The target was a cellulose-binding domain-containing protein from Streptomyces.

Target sequence: MVGLASPAEAATSATATYAKVSDWGTGFEGKWTVKNTGTTSLASWTVEWDFPSGTSVTSAWDADVTSSGTHWTAKNKSWNGTLAPGASVSFGFNGAGPGAPSGCKLNGGSCDGGSVPGDNPPSAPAVPYTHPPLP

Starting minibinder sequence: NFKNLSKSEKKALRFYRREKRKFRRVIKRALRNGEDAEYVASEFQRKFRDEFKRRFIPGVKNKAKRARMHEMFVFFPNGLQLLYDYLVKAAQ

Co-folded model of the target and the binder:
Amino acid sequence: MVGLASPAEAATSATATYAKVSDWGTGFEGKWTVKNTGTTSLASWTVEWDFPSGTSVTSAWDADVTSSGTHWTAKNKSWNGTLAPGASVSFGFNGAGPGAPSGCKLNGGSCDGGSVPGDNPPSAPAVPYTHPPLP
Amino acid sequence: NFKNLSKSEKKALRFYRREKRKFRRVIKRALRNGEDAEYVASEFQRKFRDEFKRRFIPGVKNKAKRARMHEMFVFFPNGLQLLYDYLVKAAQ
């Protein structure tokens, strides 16, 4: 039998929470915070969300951010993916356009404190987004 | 994009140029020493973003000038990232 997707690391409870840090009209800064609210380690994290058409990430830090249409994926960096129980990590981005994230998933599960896999399962295929040309 | 800079914008640009020189040195050292240069760059850029926000945003009262300062806040770390990418490629 091909197993059900093998549970990755033991499941834990975790949240992914969004805040808009500032908005200056032509752009905004957003921040996601991932927190391990459970009792076992989170080995890695992937946050997914949708933005409405016309809203995008234009630069990001502390996560590898990609998109497919209006669907956005942020994966941990090599140095910030492991969260002990009670620990948090944040990543940030500059964005453009109106709107706010919806449809959040954390490691394929709920973002609001339910059980999530202990690592980031394969996500939808990423489409490279083009960074704005640097100076 | 940064024509007719105000005094505070000129100060922000001087801060960026000084930090960029430091960044180059710090990243080159990390690469030579086999350190995790991506992490080192991330930490430097985080400190840069925090310091920029602390020094150059709160004192700008005019809405249009504050938006311009935020655009500099976006622009300058992109410049550091470009330098990082260049230094990593040059070290390969």

All structures and outcomes described here were computed, and none was measured in an experiment.

## Step 1: Q81->F

The swap Q81->F, in the binder's third helix, was predicted to leave binding essentially unchanged. Neither glutamine nor the larger, aromatic phenylalanine kept a lasting contact with the target. The starting sequence remained the working design.

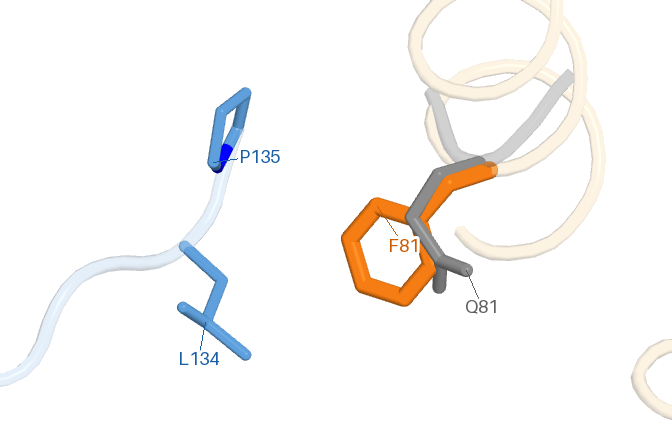
Close-up of Q81->F with target L134 and P135, showing the old side chain in gray, the new one in orange and target residues in blue. Each close-up shows one of several predicted models, with close polar atoms joined by dashes; the text counts only contacts that most of the models share.

## Step 2: R46->V

With R46->V in the second helix, expected affinity stayed about the same. Arginine had formed no consistent contact, and the short, nonpolar valine only grazed target W61 and D62, apparently too lightly to matter. The swap was not retained.

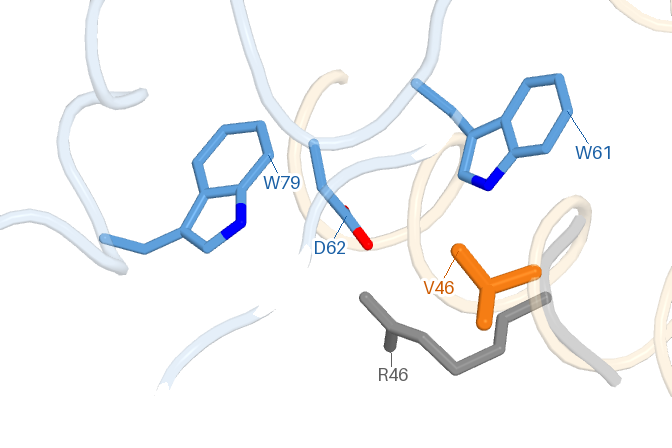
R46->V shown with target W61, D62 and W79.

## Step 3: V74->E

V74->E, in the third helix, was predicted to diminish binding sharply. Valine had rested against target W24 and N94. Glutamate still met N94 and formed a hydrogen bond to target T58, but it lost the tryptophan. The new bond probably could not repay the cost of replacing a nonpolar contact with a charged group that prefers water. V74 was kept.

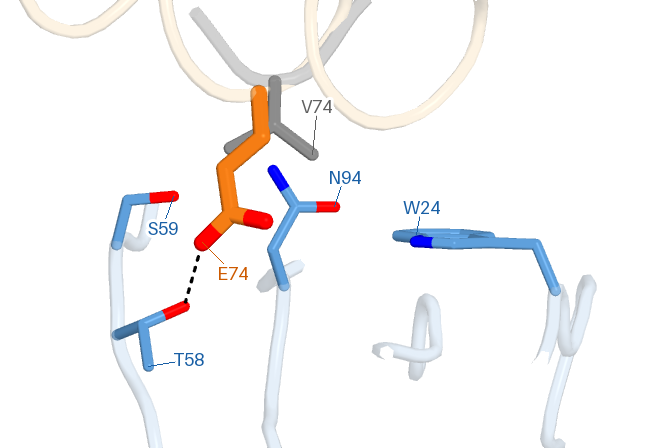
V74->E shown with target W24, T58, S59 and N94.

## Step 4: K53->R

The design carrying K53->R in the second helix was expected to be neither a stronger nor a weaker binder. Arginine reproduced the salt bridge that lysine had made with target E29, suggesting that either positive side chain could serve. The working design kept its lysine.

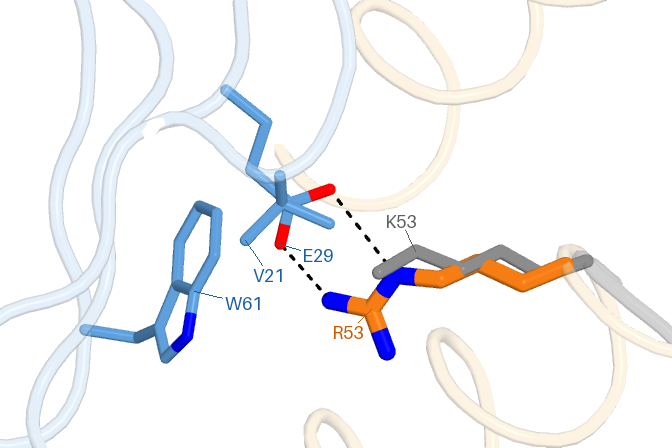
K53->R shown with target V21, E29 and W61.

## Step 5: H70->Q

In the third helix, H70->Q was expected to reduce affinity. Both histidine and glutamine lay against target W24, so no contact was lost outright. A flexible polar amide may simply have matched the flat face of the tryptophan less well than a ring did. The swap was dropped.

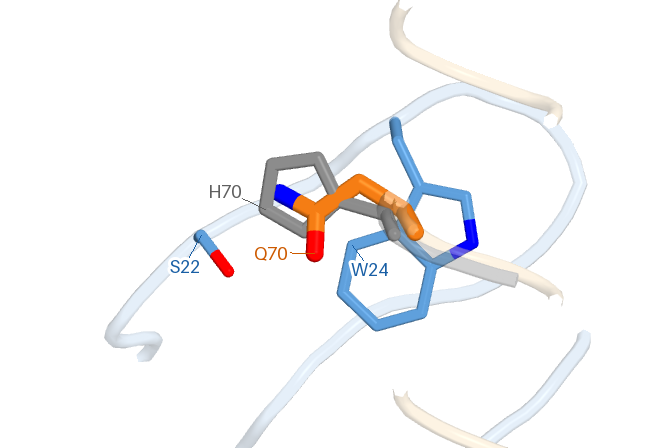
H70->Q shown with target S22 and W24.

## Step 6: R49->F

R49->F, in the second helix, gave a design expected to be a much weaker binder. Phenylalanine touched target W61 as arginine had, but the binder settled in a different position, with its F75 now against target L134. Arginine can lay its long chain and positive tip across a tryptophan ring, an arrangement that a rigid, neutral side chain may have been unable to copy. R49 stayed.

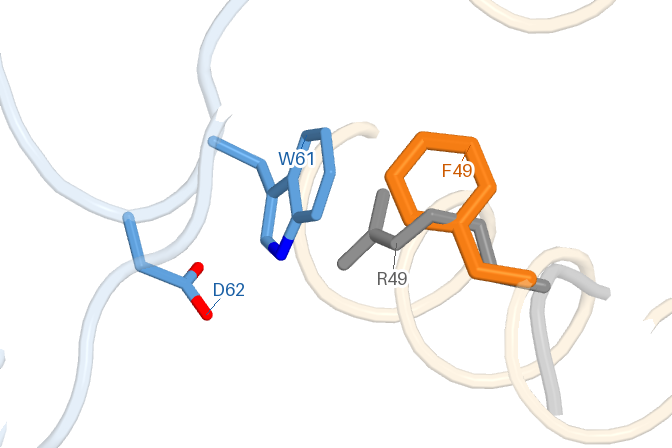
R49->F shown with target W61 and D62.

## Step 7: L82->I

Predicted binding was largely unaffected by L82->I in the third helix. The swap exchanged similar nonpolar side chains at a position where neither engaged the target persistently, and it was not carried forward.

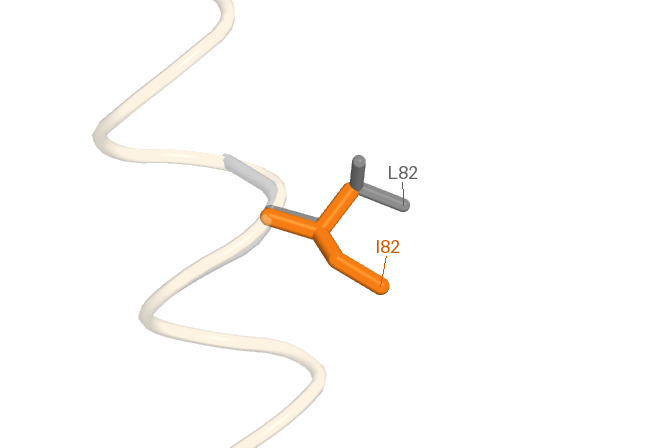
L82->I, with the old binder overlaid on the new pose and no target residue near enough to be drawn.

## Step 8: Y39->R

Y39->R, in the second helix, was expected to have little effect on affinity. Arginine took over the tyrosine's contact with target W79, which implied that this tryptophan did not require an aromatic partner here. Y39 remained in the working design.

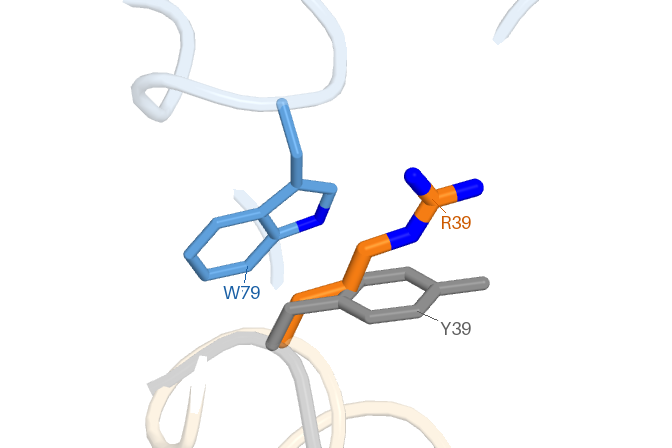
Y39->R shown with target W79.

## Step 9: H70->F

The swap H70->F was predicted to boost binding. Where histidine had touched target W24, phenylalanine covered both W24 and the nearby target S22. A larger, more hydrophobic ring probably suited this surface better, in keeping with the poorer prediction for the polar glutamine. The F70 variant became the working design.

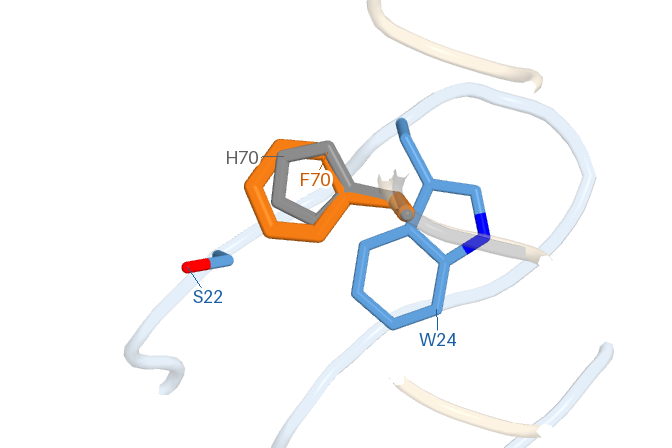
H70->F shown with target S22 and W24.

## Step 10: S42->N

Adding S42->N in the second helix left expected affinity about level with the working design. Asparagine preserved serine's hydrogen bond to target D62 and its contact with target W79, and it also bonded to the D62 backbone. However, binder E43 now sat near D62, and repulsion between these negative charges may have offset any gain. S42 was retained.

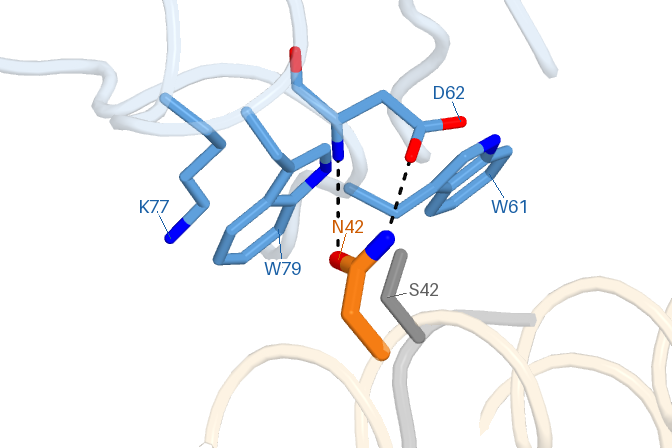
S42->N shown with target W61, D62, K77 and W79.

## Step 11: Y39->L

Y39->L was predicted neither to boost nor to diminish binding appreciably. Leucine leaned on target W79 just as tyrosine had. Aromatic, charged and aliphatic side chains had now all been tolerated here, suggesting that covering the tryptophan mattered more than the exact chemistry. The working design did not change.

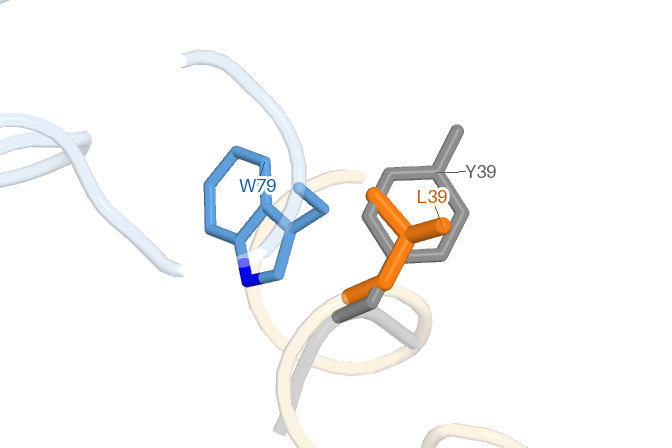
Y39->L shown with target W79.

## Step 12: R49->H

A large reduction in affinity was expected from R49->H. Histidine kept the contact with target W61 and also touched and hydrogen-bonded to target E29. The binder moved on the target, however, gaining a salt bridge from its R46 to target D62 while its F73 left E29. Both ring replacements for R49 had thus altered the docking, which suggested that arginine's reach or charge helped to hold the binder in place. The swap was rejected.

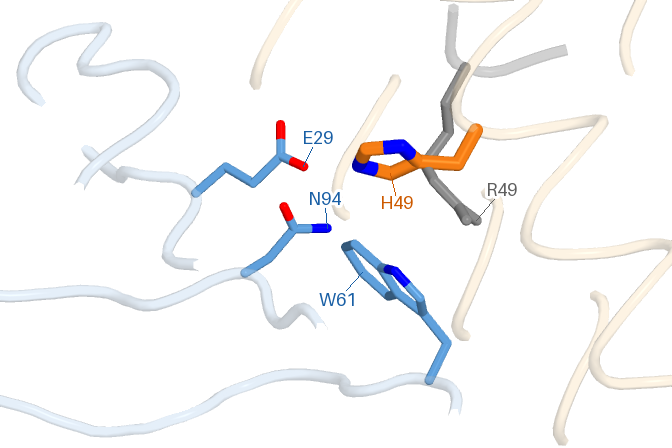
R49->H shown with target E29, W61 and N94.

## Step 13: F70->R

With F70->R, the design was expected to be a far weaker binder. Arginine stayed against target W24 and formed a salt bridge with target E29, but it gave up target S22, and the binder was displaced. New contacts arose from binder E38 to target S78, from binder A67 to W24, and from binder N78 to the backbone of target T58.

Meanwhile, binder S42 lost its hydrogen bond to target D62, binder F73 parted from E29, and binder V74 came away from W24. As with glutamine, a flexible polar side chain seemed a poor substitute for a ring at this position, even with a salt bridge added. F70 was kept.

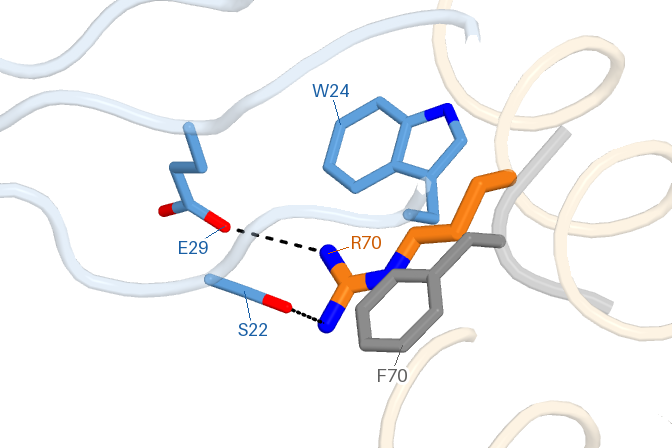
F70->R shown with target S22, W24 and E29.

## Step 14: P77->Q

P77->Q, in the third helix, was expected to enhance affinity. Proline had made no sustained contact, whereas glutamine reached target N94 with a hydrogen bond. Binder A67 also came against target W24, although the bond from binder S42 to target D62 and the contact of binder F73 with target E29 were lost. The gain may have come from the new hydrogen bond, from removing a proline that strained the helix, or from both. Q77 joined F70 in the working design.

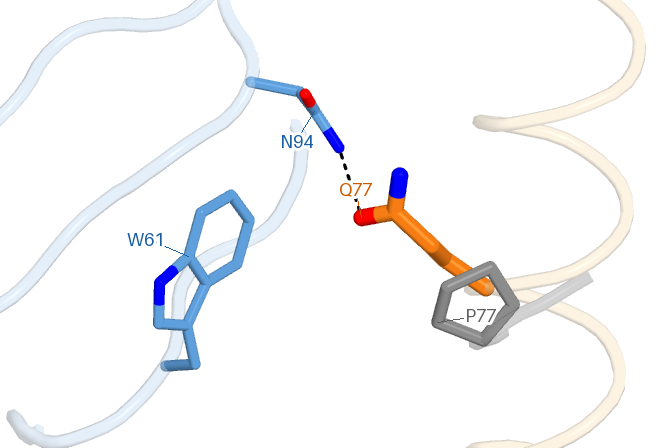
P77->Q shown with target W61 and N94.

## Step 15: Y39->R

Tried again with F70 and Q77 in place, Y39->R made no clear difference to predicted binding. Arginine once more replaced tyrosine against target W79. The hydrogen bond from binder S42 to target D62 returned without evident benefit, suggesting that it contributed little. The swap was not adopted.

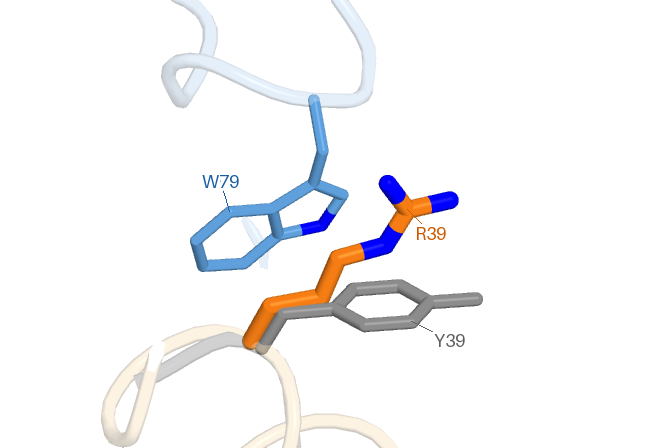
Y39->R shown with target W79.

## Step 16: R66->E

The charge reversal R66->E, in the third helix, was expected to leave affinity much as it was. Arginine had hydrogen-bonded to the backbone of target D23, while glutamate found no regular partner. That bond therefore appeared dispensable, but with nothing gained the working design kept R66.

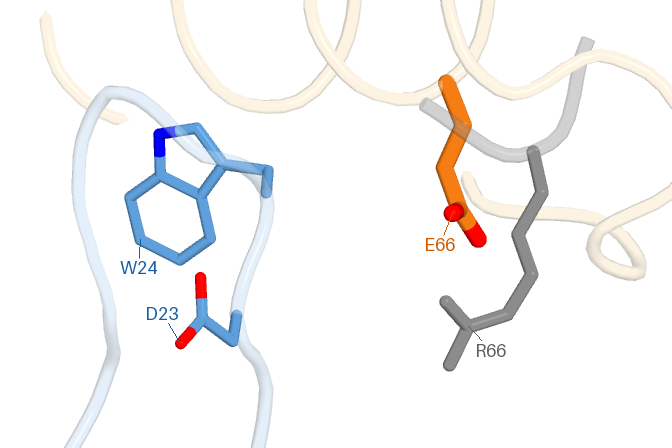
R66->E shown with target D23 and W24.

## Final design

The best design carried H70->F + P77->Q. It was expected to be a much stronger binder than the starting sequence, and its interface was predicted with confidence.

Final sequence: NFKNLSKSEKKALRFYRREKRKFRRVIKRALRNGEDAEYVASEFQRKFRDEFKRRFIPGVKNKAKRARMFEMFVFFQNGLQLLYDYLVKAAQ

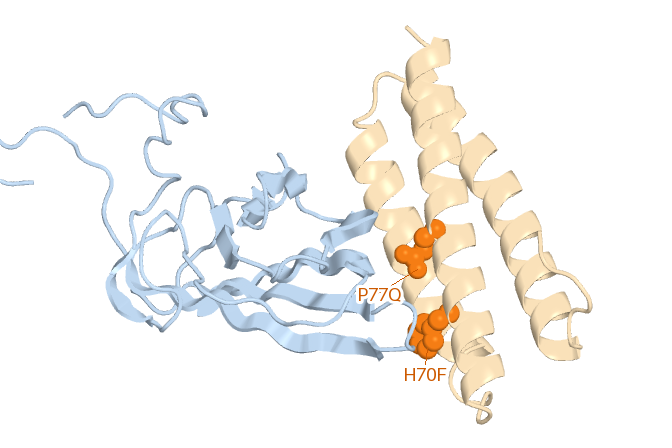
The whole final complex, with the target in pale blue, the binder in pale orange and the side chains changed by H70->F + P77->Q as orange spheres.

## What the predictions favored

The modelled interface centred on the target's tryptophans W24, W61 and W79. Around W24, the predictions favored nonpolar side chains from the binder's third helix: an aromatic ring at position 70 and a compact valine at 74, with A67 alongside. Glutamine was preferred to proline at binder position 77, where it could hydrogen-bond to target N94.

On the second helix, the predictions favored arginine at position 49 against target W61. Either lysine or arginine served at binder position 53, opposite target E29. Beside target W79, the binder tolerated tyrosine, arginine or leucine at 39, and serine or asparagine at 42. The salt bridge from binder E38 to target K77 and the hydrogen bond from binder E71 to target T26 were present in both the starting and final designs, but neither was tested directly.

The swaps to avoid, by these predictions, were glutamate at binder position 74, glutamine or arginine at 70, and phenylalanine or histidine at 49. New hydrogen bonds and salt bridges did not compensate when a swap disturbed the fit around target W24 or W61, and the changes tried at binder positions 46, 66, 81 and 82 offered no predicted advantage.